User: The target is a helix-turn-helix protein from Taibaiella chishuiensis.

Target sequence: MDITYIREKIKLLRRTKGITQKEMGSRLYMDERSYAKIERGEKKSIDILLLTSIADKLNVDLETLLGKENTAAATQAANTTTTTTGNTDIHSLIEAHQALREEIQQLKDEIKTMISSHQEALRILRHSE

Starting antibody Fv, with heavy (H:) and light (L:) chains each numbered sequentially: VH: EVQLQQSGAELVKAGASVKLSCPASGLTLAYFYVHWVKQRPEQGLEWIGRIFPRNGNTKFDPKFQGKATITADTSSNTAYLQLSSLTSEDTAVYYCARQNSGTLDYWGQGTTLTVSS VL: DIQMTQSSSSFSVSLGDRVTITCKATEDLFKDLAWYQQKPGSAPRLLISGASTLQTGVPSRFSGSGSGKDYTLSITSLQTEDVATYYCQQSLDVQLTFGGGTKLEIK

Modelled complex:
């Protein structure tokens, strides 16, 4: 993953869509200066969740920021090698991971509800007056 | 072999609803955006929307907001398009397609919907 | 959203011709553009991704080019099976949009 490519792509997409750094910062709930540091490369790495948020606010898929040529090349290499397995889009893998995390959180919430219900039942039995 | 085998032709009365199916074989839909595309007779392609089946997230063209509902069932590996309050403008072929590397590389054969008075 | 325009709705062509189909976008696509072929009675078929990347199984007489807002699909030495409607599609935005289509007809 080429961080320089990603920063340049973000900058170009933002400018093409007529969005100022101030407005972009506002959309991401950060001040303009903090956002500008992202584009200038003052951080050696960018969090994947931040990249996903930036892609969302630019109305593009995450793979657009990561570089579709890399995924297209992998797709073509797989097809050339032979068998058919469809290529798995890196964006699809990231989305699948996020979906799994959401499902885990939902299950955690259901378990907490069940525990709370059990604890209330025990409280009632202890106060058998 | 990858296949999107769409349901067969539908003849439905105006005002009713219809639910079209897009079962997949040879791929796991949970890993791919599935798109729906409309084509009226002798007309071009219109994008309706997409779904990411694993989490159910959808996006729609504004003109189909309130008209179309897109769902998916990962356990049956099937995506669905529901159209409500049907009119003659809904008479068309409806395609499902898989997104891969930013493009639609596999398409179903299409389902023809005819809306009658 | 990004609008796509194919200026010619149809061409009358002869076998062996070189045909060029154009597509304009309202915004820079950064080459996130695809071309599809659709024959009567069939689903569209992806021909080209990324403005110029030819898909597996597509004959080498097809080629794509362009950048910014302007893109072209070229067919050299037109053959009978190339009689179809051709659509461009931008894949930059989440909301996909298609060009209106360009139909090739044999004279």

Reply: Every structure and outcome here is a computational prediction, not an assay result.

User: The first trial changes L:Leu92, which rests against the target's Leu13 and Val60, to Ile. Is this variant predicted to bind worse?

Reply: Yes, worse. No reliable pose emerges. Isoleucine branches closer to the backbone than leucine, which may fit this hydrophobic patch poorly in the starting design.

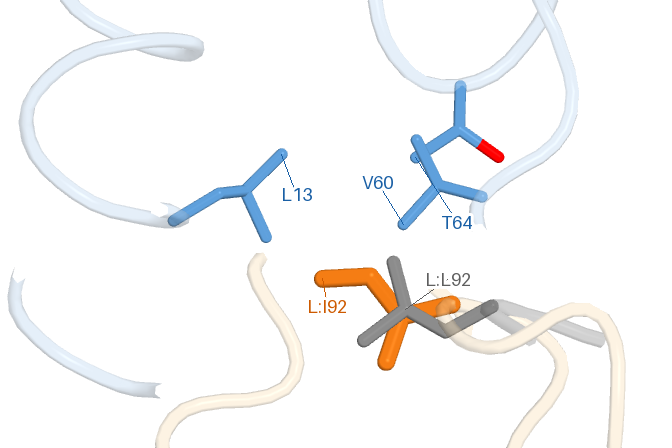
L:Leu92 to Ile, with the old side chain gray, the new one orange, and target Leu13, Val60 and Thr64 blue. In every panel, a dashed line is a polar contact in that particular model; the text goes by what most predictions agree on, which may be fewer bonds.

User: Does predicted binding survive L:Leu92 to Val, at the same patch?

Reply: No, it weakens. The placement is again uncertain. Valine shares isoleucine's branching and is shorter, so it may reach the patch less well than leucine.

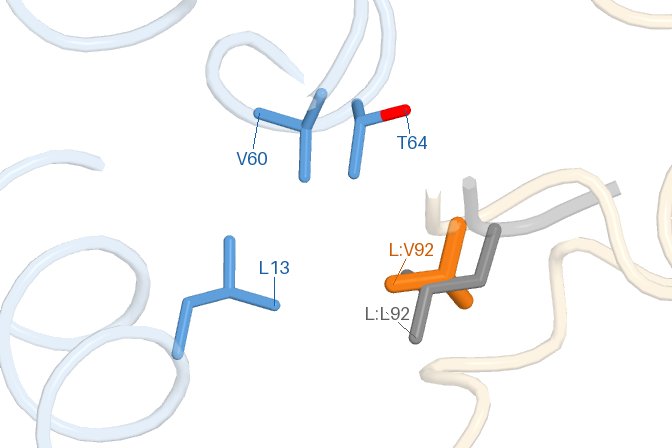
L:Leu92 to Val beside target Leu13, Val60 and Thr64.

User: H:Arg50 forms a salt bridge with target Asp61. Quick check on H:Arg50 to Tyr: gain, loss, or wash?

Reply: A predicted loss. There is no dependable structure, but neutral tyrosine cannot replace the charge pairing, which is the likely cost.

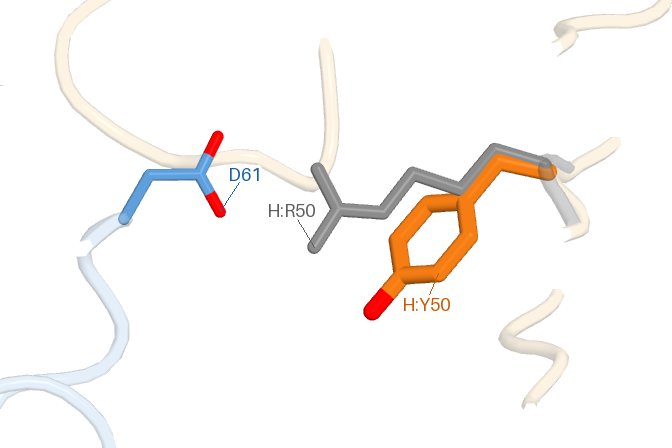
H:Arg50 to Tyr near target Asp61, overlaid on the baseline pose.

User: Next come H:Tyr33 to Phe, H:Phe52 to Leu and L:Ser91 to Thr. On the target, the tyrosine contacts His91, the phenylalanine meets Ser92 and Glu95, and the serine grazes Lys68. Is binding expected to be worse?

Reply: Yes, worse. The variant has no convincing pose, and no single substitution can be blamed.

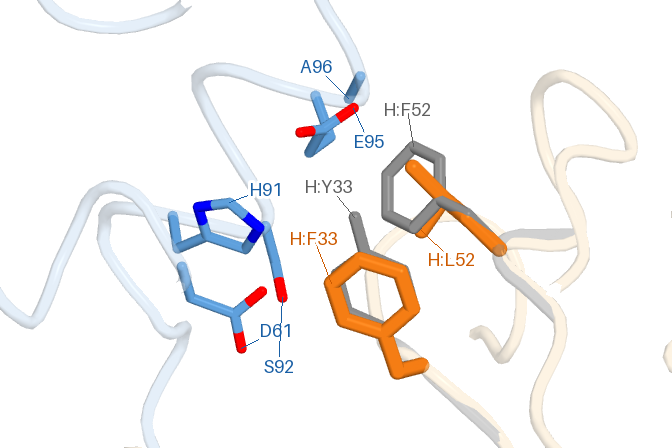
H:Phe52 to Leu and H:Tyr33 to Phe, overlaid on the baseline pose near target His91, Ser92 and Glu95.

User: H:Phe52 meets target Ser92 and Glu95, H:Arg54 has no stable partner, and H:Gly102 hydrogen-bonds through its backbone to target Glu63. Does modelled binding survive H:Phe52 to Lys, H:Arg54 to Met and H:Gly102 to Tyr?

Reply: No, it weakens, and the pose is unresolved. Losing an aromatic contact or crowding the glycine's loop could each contribute.

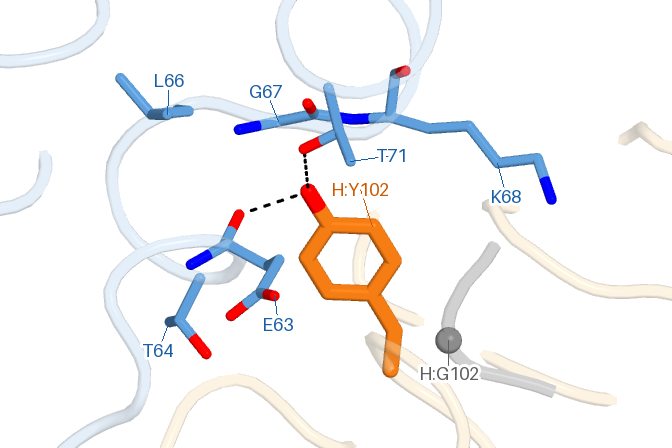
H:Gly102 to Tyr near target Glu63, Thr64, Gly67 and Lys68.

User: L:Asp32 makes a salt bridge with target Lys68. Is L:Asp32 to Tyr a gain, loss, or wash?

Reply: A predicted gain, and it becomes the baseline. The tyrosine lies against target Thr64 and hydrogen-bonds to its backbone. The binder shifts, pairing H:Lys59 with target Asp56 while L:Phe30 leaves target Lys9. Packing plus a hydrogen bond may be worth more here than the old salt bridge.

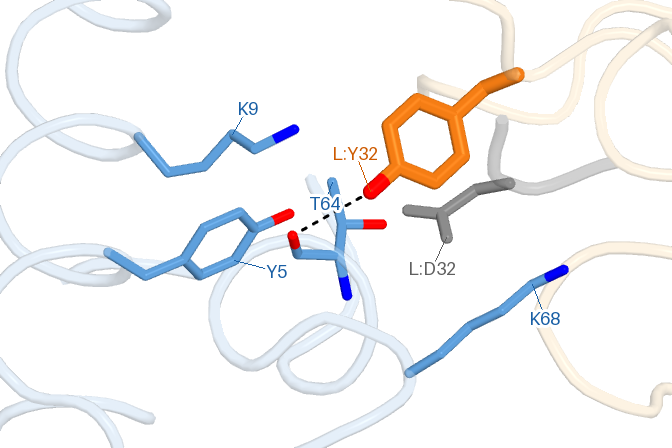
L:Asp32 to Tyr among target Tyr5, Lys9, Thr64 and Lys68.

User: Now take H:Tyr31 to Ser, L:Tyr32 to Phe and L:Thr53 to Tyr. H:Tyr31 brushes target Asn87, Asp89 and Ser92, L:Tyr32 holds target Thr64, and L:Thr53 has no lasting contact. Is predicted binding worse?

Reply: Yes, far worse, with no trustworthy pose. Phenylalanine lacks tyrosine's hydrogen-bonding hydroxyl, a plausible cost, though the other substitutions may matter too.

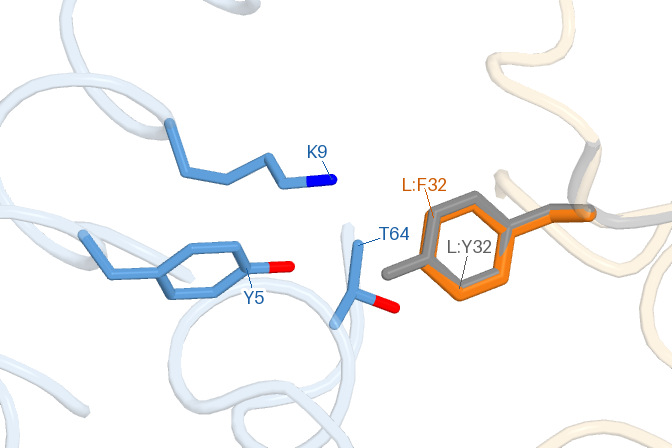
L:Tyr32 to Phe, overlaid on the baseline pose near target Tyr5, Lys9 and Thr64.

User: In this baseline, L:Leu92 only skims target Leu13, Asn59, Val60 and Thr64. Does computed binding now survive L:Leu92 to Val?

Reply: No, it weakens again, and the binder cannot be placed reliably. Such light contacts hardly explain that; perhaps leucine also supports its loop's shape.

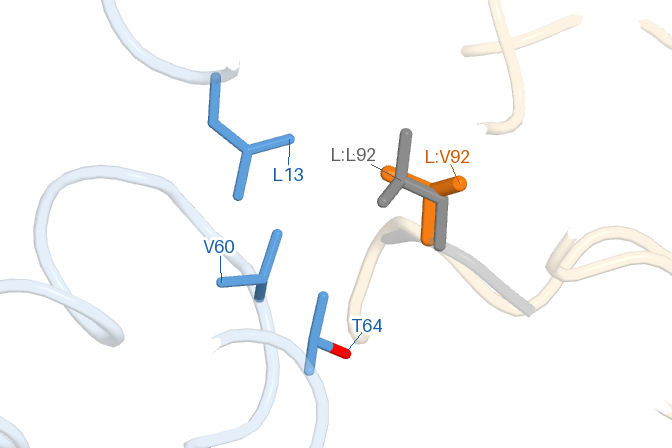
L:Leu92 to Val, overlaid on the baseline pose beside target Leu13, Val60 and Thr64.

User: H:Asn55 hydrogen-bonds to target Glu95. H:Asn55 to Ser: gain, loss, or wash?

Reply: A wash in the predictions. Serine makes the same bond, suggesting that either small polar side chain serves. The baseline keeps asparagine.

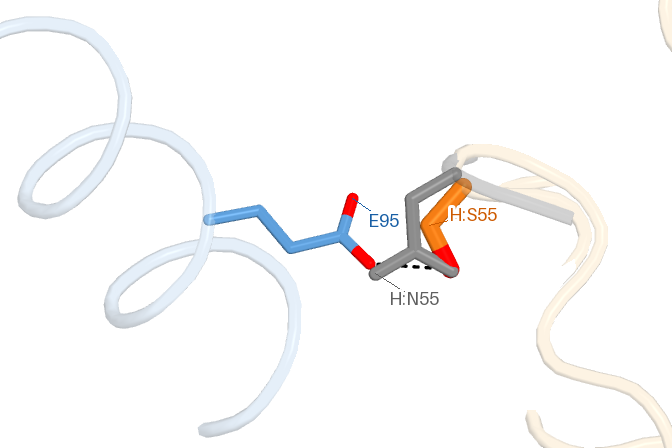
H:Asn55 to Ser beside target Glu95.

User: H:Phe52 now sits against target His91. Is the H:Phe52 to Trp variant expected to bind worse?

Reply: No, better, and it is carried forward. Tryptophan keeps the His91 contact, and its larger ring system probably offers the histidine more surface.

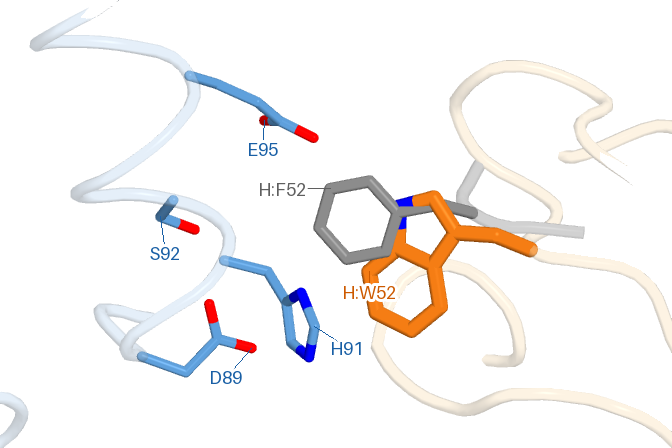
H:Phe52 to Trp with target Asp89, His91, Ser92 and Glu95.

User: On the target, L:Phe30 covers Leu12, Leu13 and Thr16, L:Tyr32 touches Thr64 and now hydrogen-bonds to Lys9, and L:Leu92 meets Leu13. Does predicted binding survive L:Phe30 to Leu, L:Tyr32 to Met and L:Leu92 to Ile?

Reply: Yes, about intact, and the baseline stays. All three keep their packing, but the Lys9 bond goes. A shift brings L:Asp28 onto target Thr16, while H:Tyr33 and H:Trp52 leave target His91 and H:Arg54 loses its hydrogen bond to target Ser92. Gains and losses may cancel.

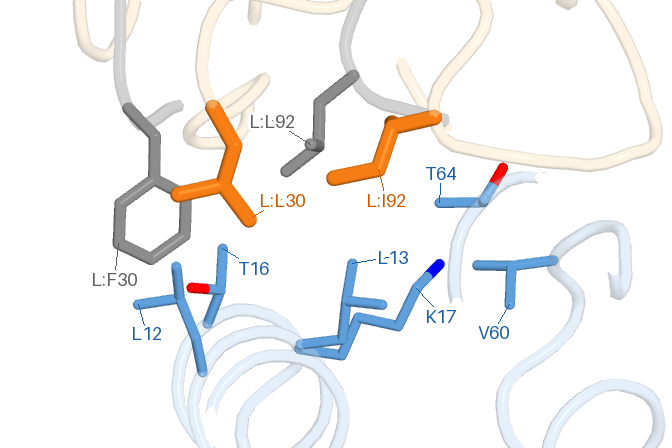
L:Phe30 to Leu and L:Leu92 to Ile near target Leu12, Leu13, Thr16 and Val60.

User: H:Gln99 hydrogen-bonds to target Asp61. Quick check on H:Gln99 to Lys: gain, loss, or wash?

Reply: A large predicted loss. Lysine forms a salt bridge with Asp61, but the binder adopts a different pose. H:Arg50 already pairs with that aspartate in the baseline, so another positive charge may be hard to accommodate.

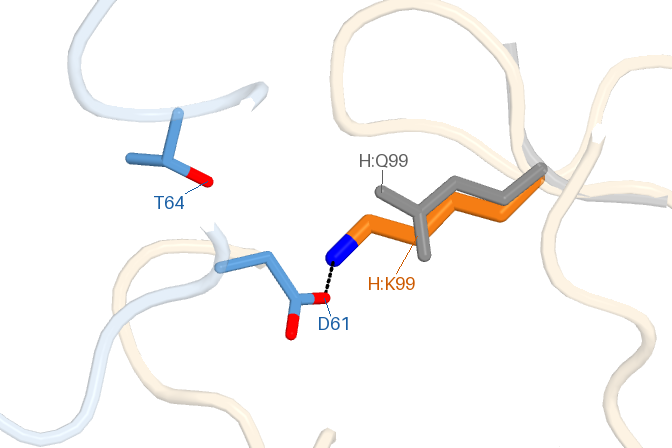
H:Gln99 to Lys near target Asp61 and Thr64, with the baseline binder overlaid on the new pose.

User: L:Leu92 leans on target Leu13. Does modelled binding survive L:Leu92 to Gly?

Reply: No, it weakens sharply, leaving no credible pose. Glycine removes the hydrophobic side chain and probably loosens the loop.

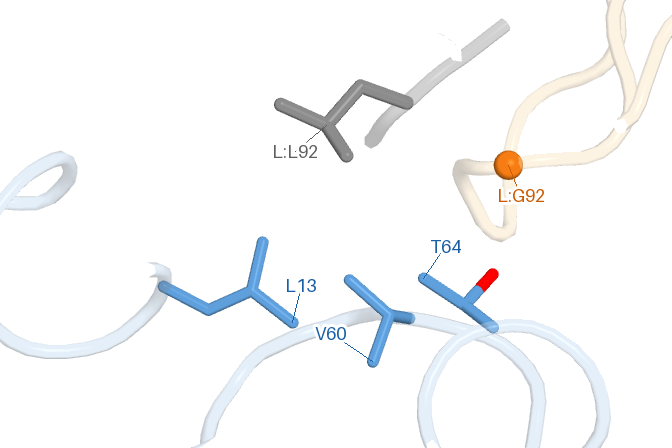
L:Leu92 to Gly beside target Leu13, Val60 and Thr64.

User: Consider H:Tyr31 to His, H:Tyr33 to Leu and L:Tyr32 to Ser. On the target, these tyrosines contact Asn87, His91, and both Lys9 and Thr64, respectively. Does predicted binding hold up?

Reply: No, it falls steeply, and the geometry is uncertain. Smaller side chains may leave gaps at His91 and Thr64, but the effects cannot be separated.

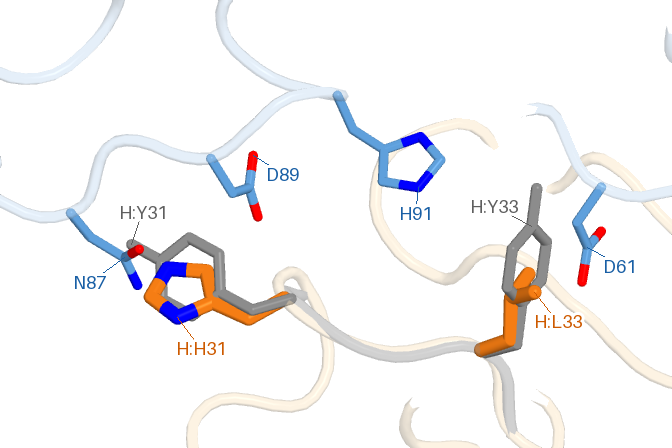
H:Tyr31 to His and H:Tyr33 to Leu, overlaid on the baseline pose near target Asn87, Asp89 and His91.

User: L:Phe30 lies across target Leu12, Leu13 and Thr16. L:Phe30 to Leu alone: gain, loss, or wash?

Reply: A computed gain, giving a new baseline. Leucine keeps those contacts, and the pose adjusts so that L:Asp28 reaches target Thr16. The smaller side chain may let the loop settle closer to the helix. Its companions in the earlier combination apparently offset this benefit.

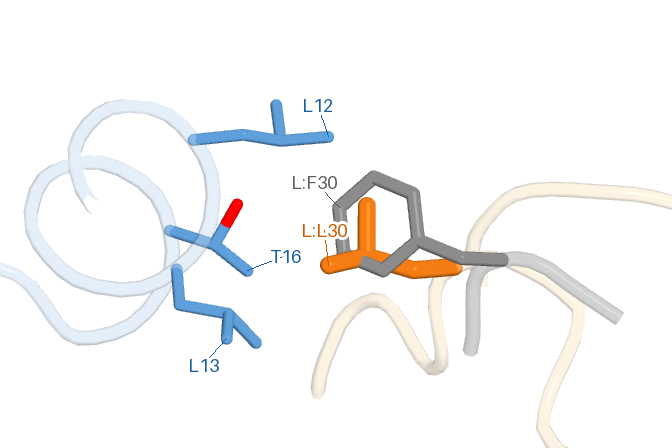
L:Phe30 to Leu against target Leu12, Leu13 and Thr16.

User: L:Leu30 now covers that patch, H:Tyr31 contacts target Asn87 and Asp89, and L:Asp93 forms a salt bridge with target Lys17. Do H:Tyr31 to Leu, L:Leu30 to Phe and L:Asp93 to Phe make predicted binding worse?

Reply: Yes, far worse. H:Leu31 finds no steady partner, L:Phe30 keeps only target Leu12, and L:Phe93 lies against target Leu13, Lys17 and Val60. As the binder shifts, L:Leu92 gains target Leu13, but L:Asp28 leaves target Thr16 and L:Gln95 loses its hydrogen bond to target Asn59. The new packing seemingly cannot repay the lost interactions, though no substitution is isolated here.

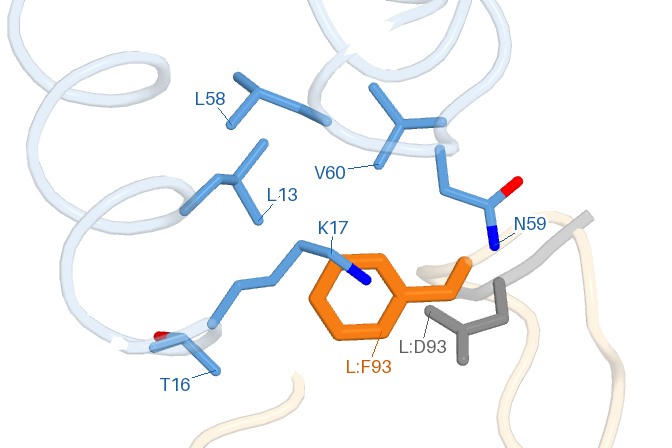
L:Asp93 to Phe among target Leu13, Lys17, Asn59 and Val60.

User: H:Tyr31 still contacts target Asn87 and Asp89, while H:Asn57 and L:Leu96 have no consistent target partners. Does predicted binding survive H:Tyr31 to Gly, H:Asn57 to Lys and L:Leu96 to Ala?

Reply: Yes, and it improves, so all three are kept. The glycine just grazes target Asp89, and the other two still lack steady contacts. The pose shifts, bringing L:Asp93 against target Asn59. These contacts do not clearly explain the gain or identify its source.

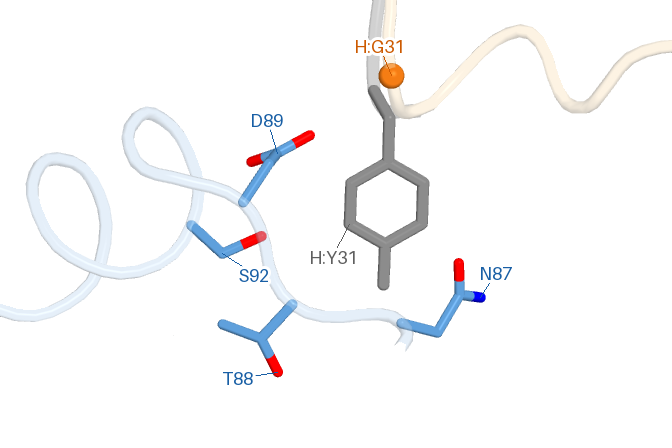
H:Tyr31 to Gly near target Asn87, Thr88, Asp89 and Ser92.

User: Which design is best overall?

Reply: The one carrying L:Asp32 to Tyr, H:Phe52 to Trp, L:Phe30 to Leu, H:Tyr31 to Gly, H:Asn57 to Lys and L:Leu96 to Ala. It is predicted to bind far better than the start, with moderate confidence in its interface.

Its sequence: VH: EVQLQQSGAELVKAGASVKLSCPASGLTLAGFYVHWVKQRPEQGLEWIGRIWPRNGKTKFDPKFQGKATITADTSSNTAYLQLSSLTSEDTAVYYCARQNSGTLDYWGQGTTLTVSS VL: DIQMTQSSSSFSVSLGDRVTITCKATEDLLKYLAWYQQKPGSAPRLLISGASTLQTGVPSRFSGSGSGKDYTLSITSLQTEDVATYYCQQSLDVQATFGGGTKLEIK

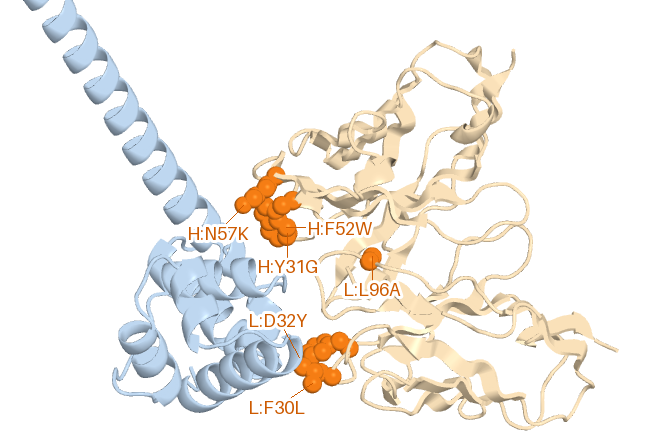
The final complex, with the target pale blue, the binder pale orange, and side chains that differ from the start as orange spheres.

User: What does this target want from a binder?

Reply: Along the target helix bearing Leu12 and Thr16, the predictions favor the compact, hydrophobic L:Leu30 over phenylalanine. Nearby, they favor a ring with a hydroxyl, L:Tyr32, against target Thr64 and Lys9. At target His91, they favor a large aromatic, H:Trp52, alongside H:Tyr33. H:Arg54 adds salt bridges to target Asp89 and Glu95, while H:Asn55 can equally be serine.

Around target Asn59 to Asp61, the favored contacts are mostly polar. Positive H:Arg50 and neutral H:Gln99 share Asp61. H:Lys59, L:Asp93, L:Gln95 and the L:Val94 backbone hydrogen-bond to Asn59, and L:Asp93 also pairs with target Lys17.

The predictions argue against tyrosine in place of H:Arg50, lysine in place of H:Gln99, and shrinking L:Leu92, even though its contacts come and go. Replacing H:Tyr33 or L:Asp93 also looks risky, but that evidence comes only from combined substitutions.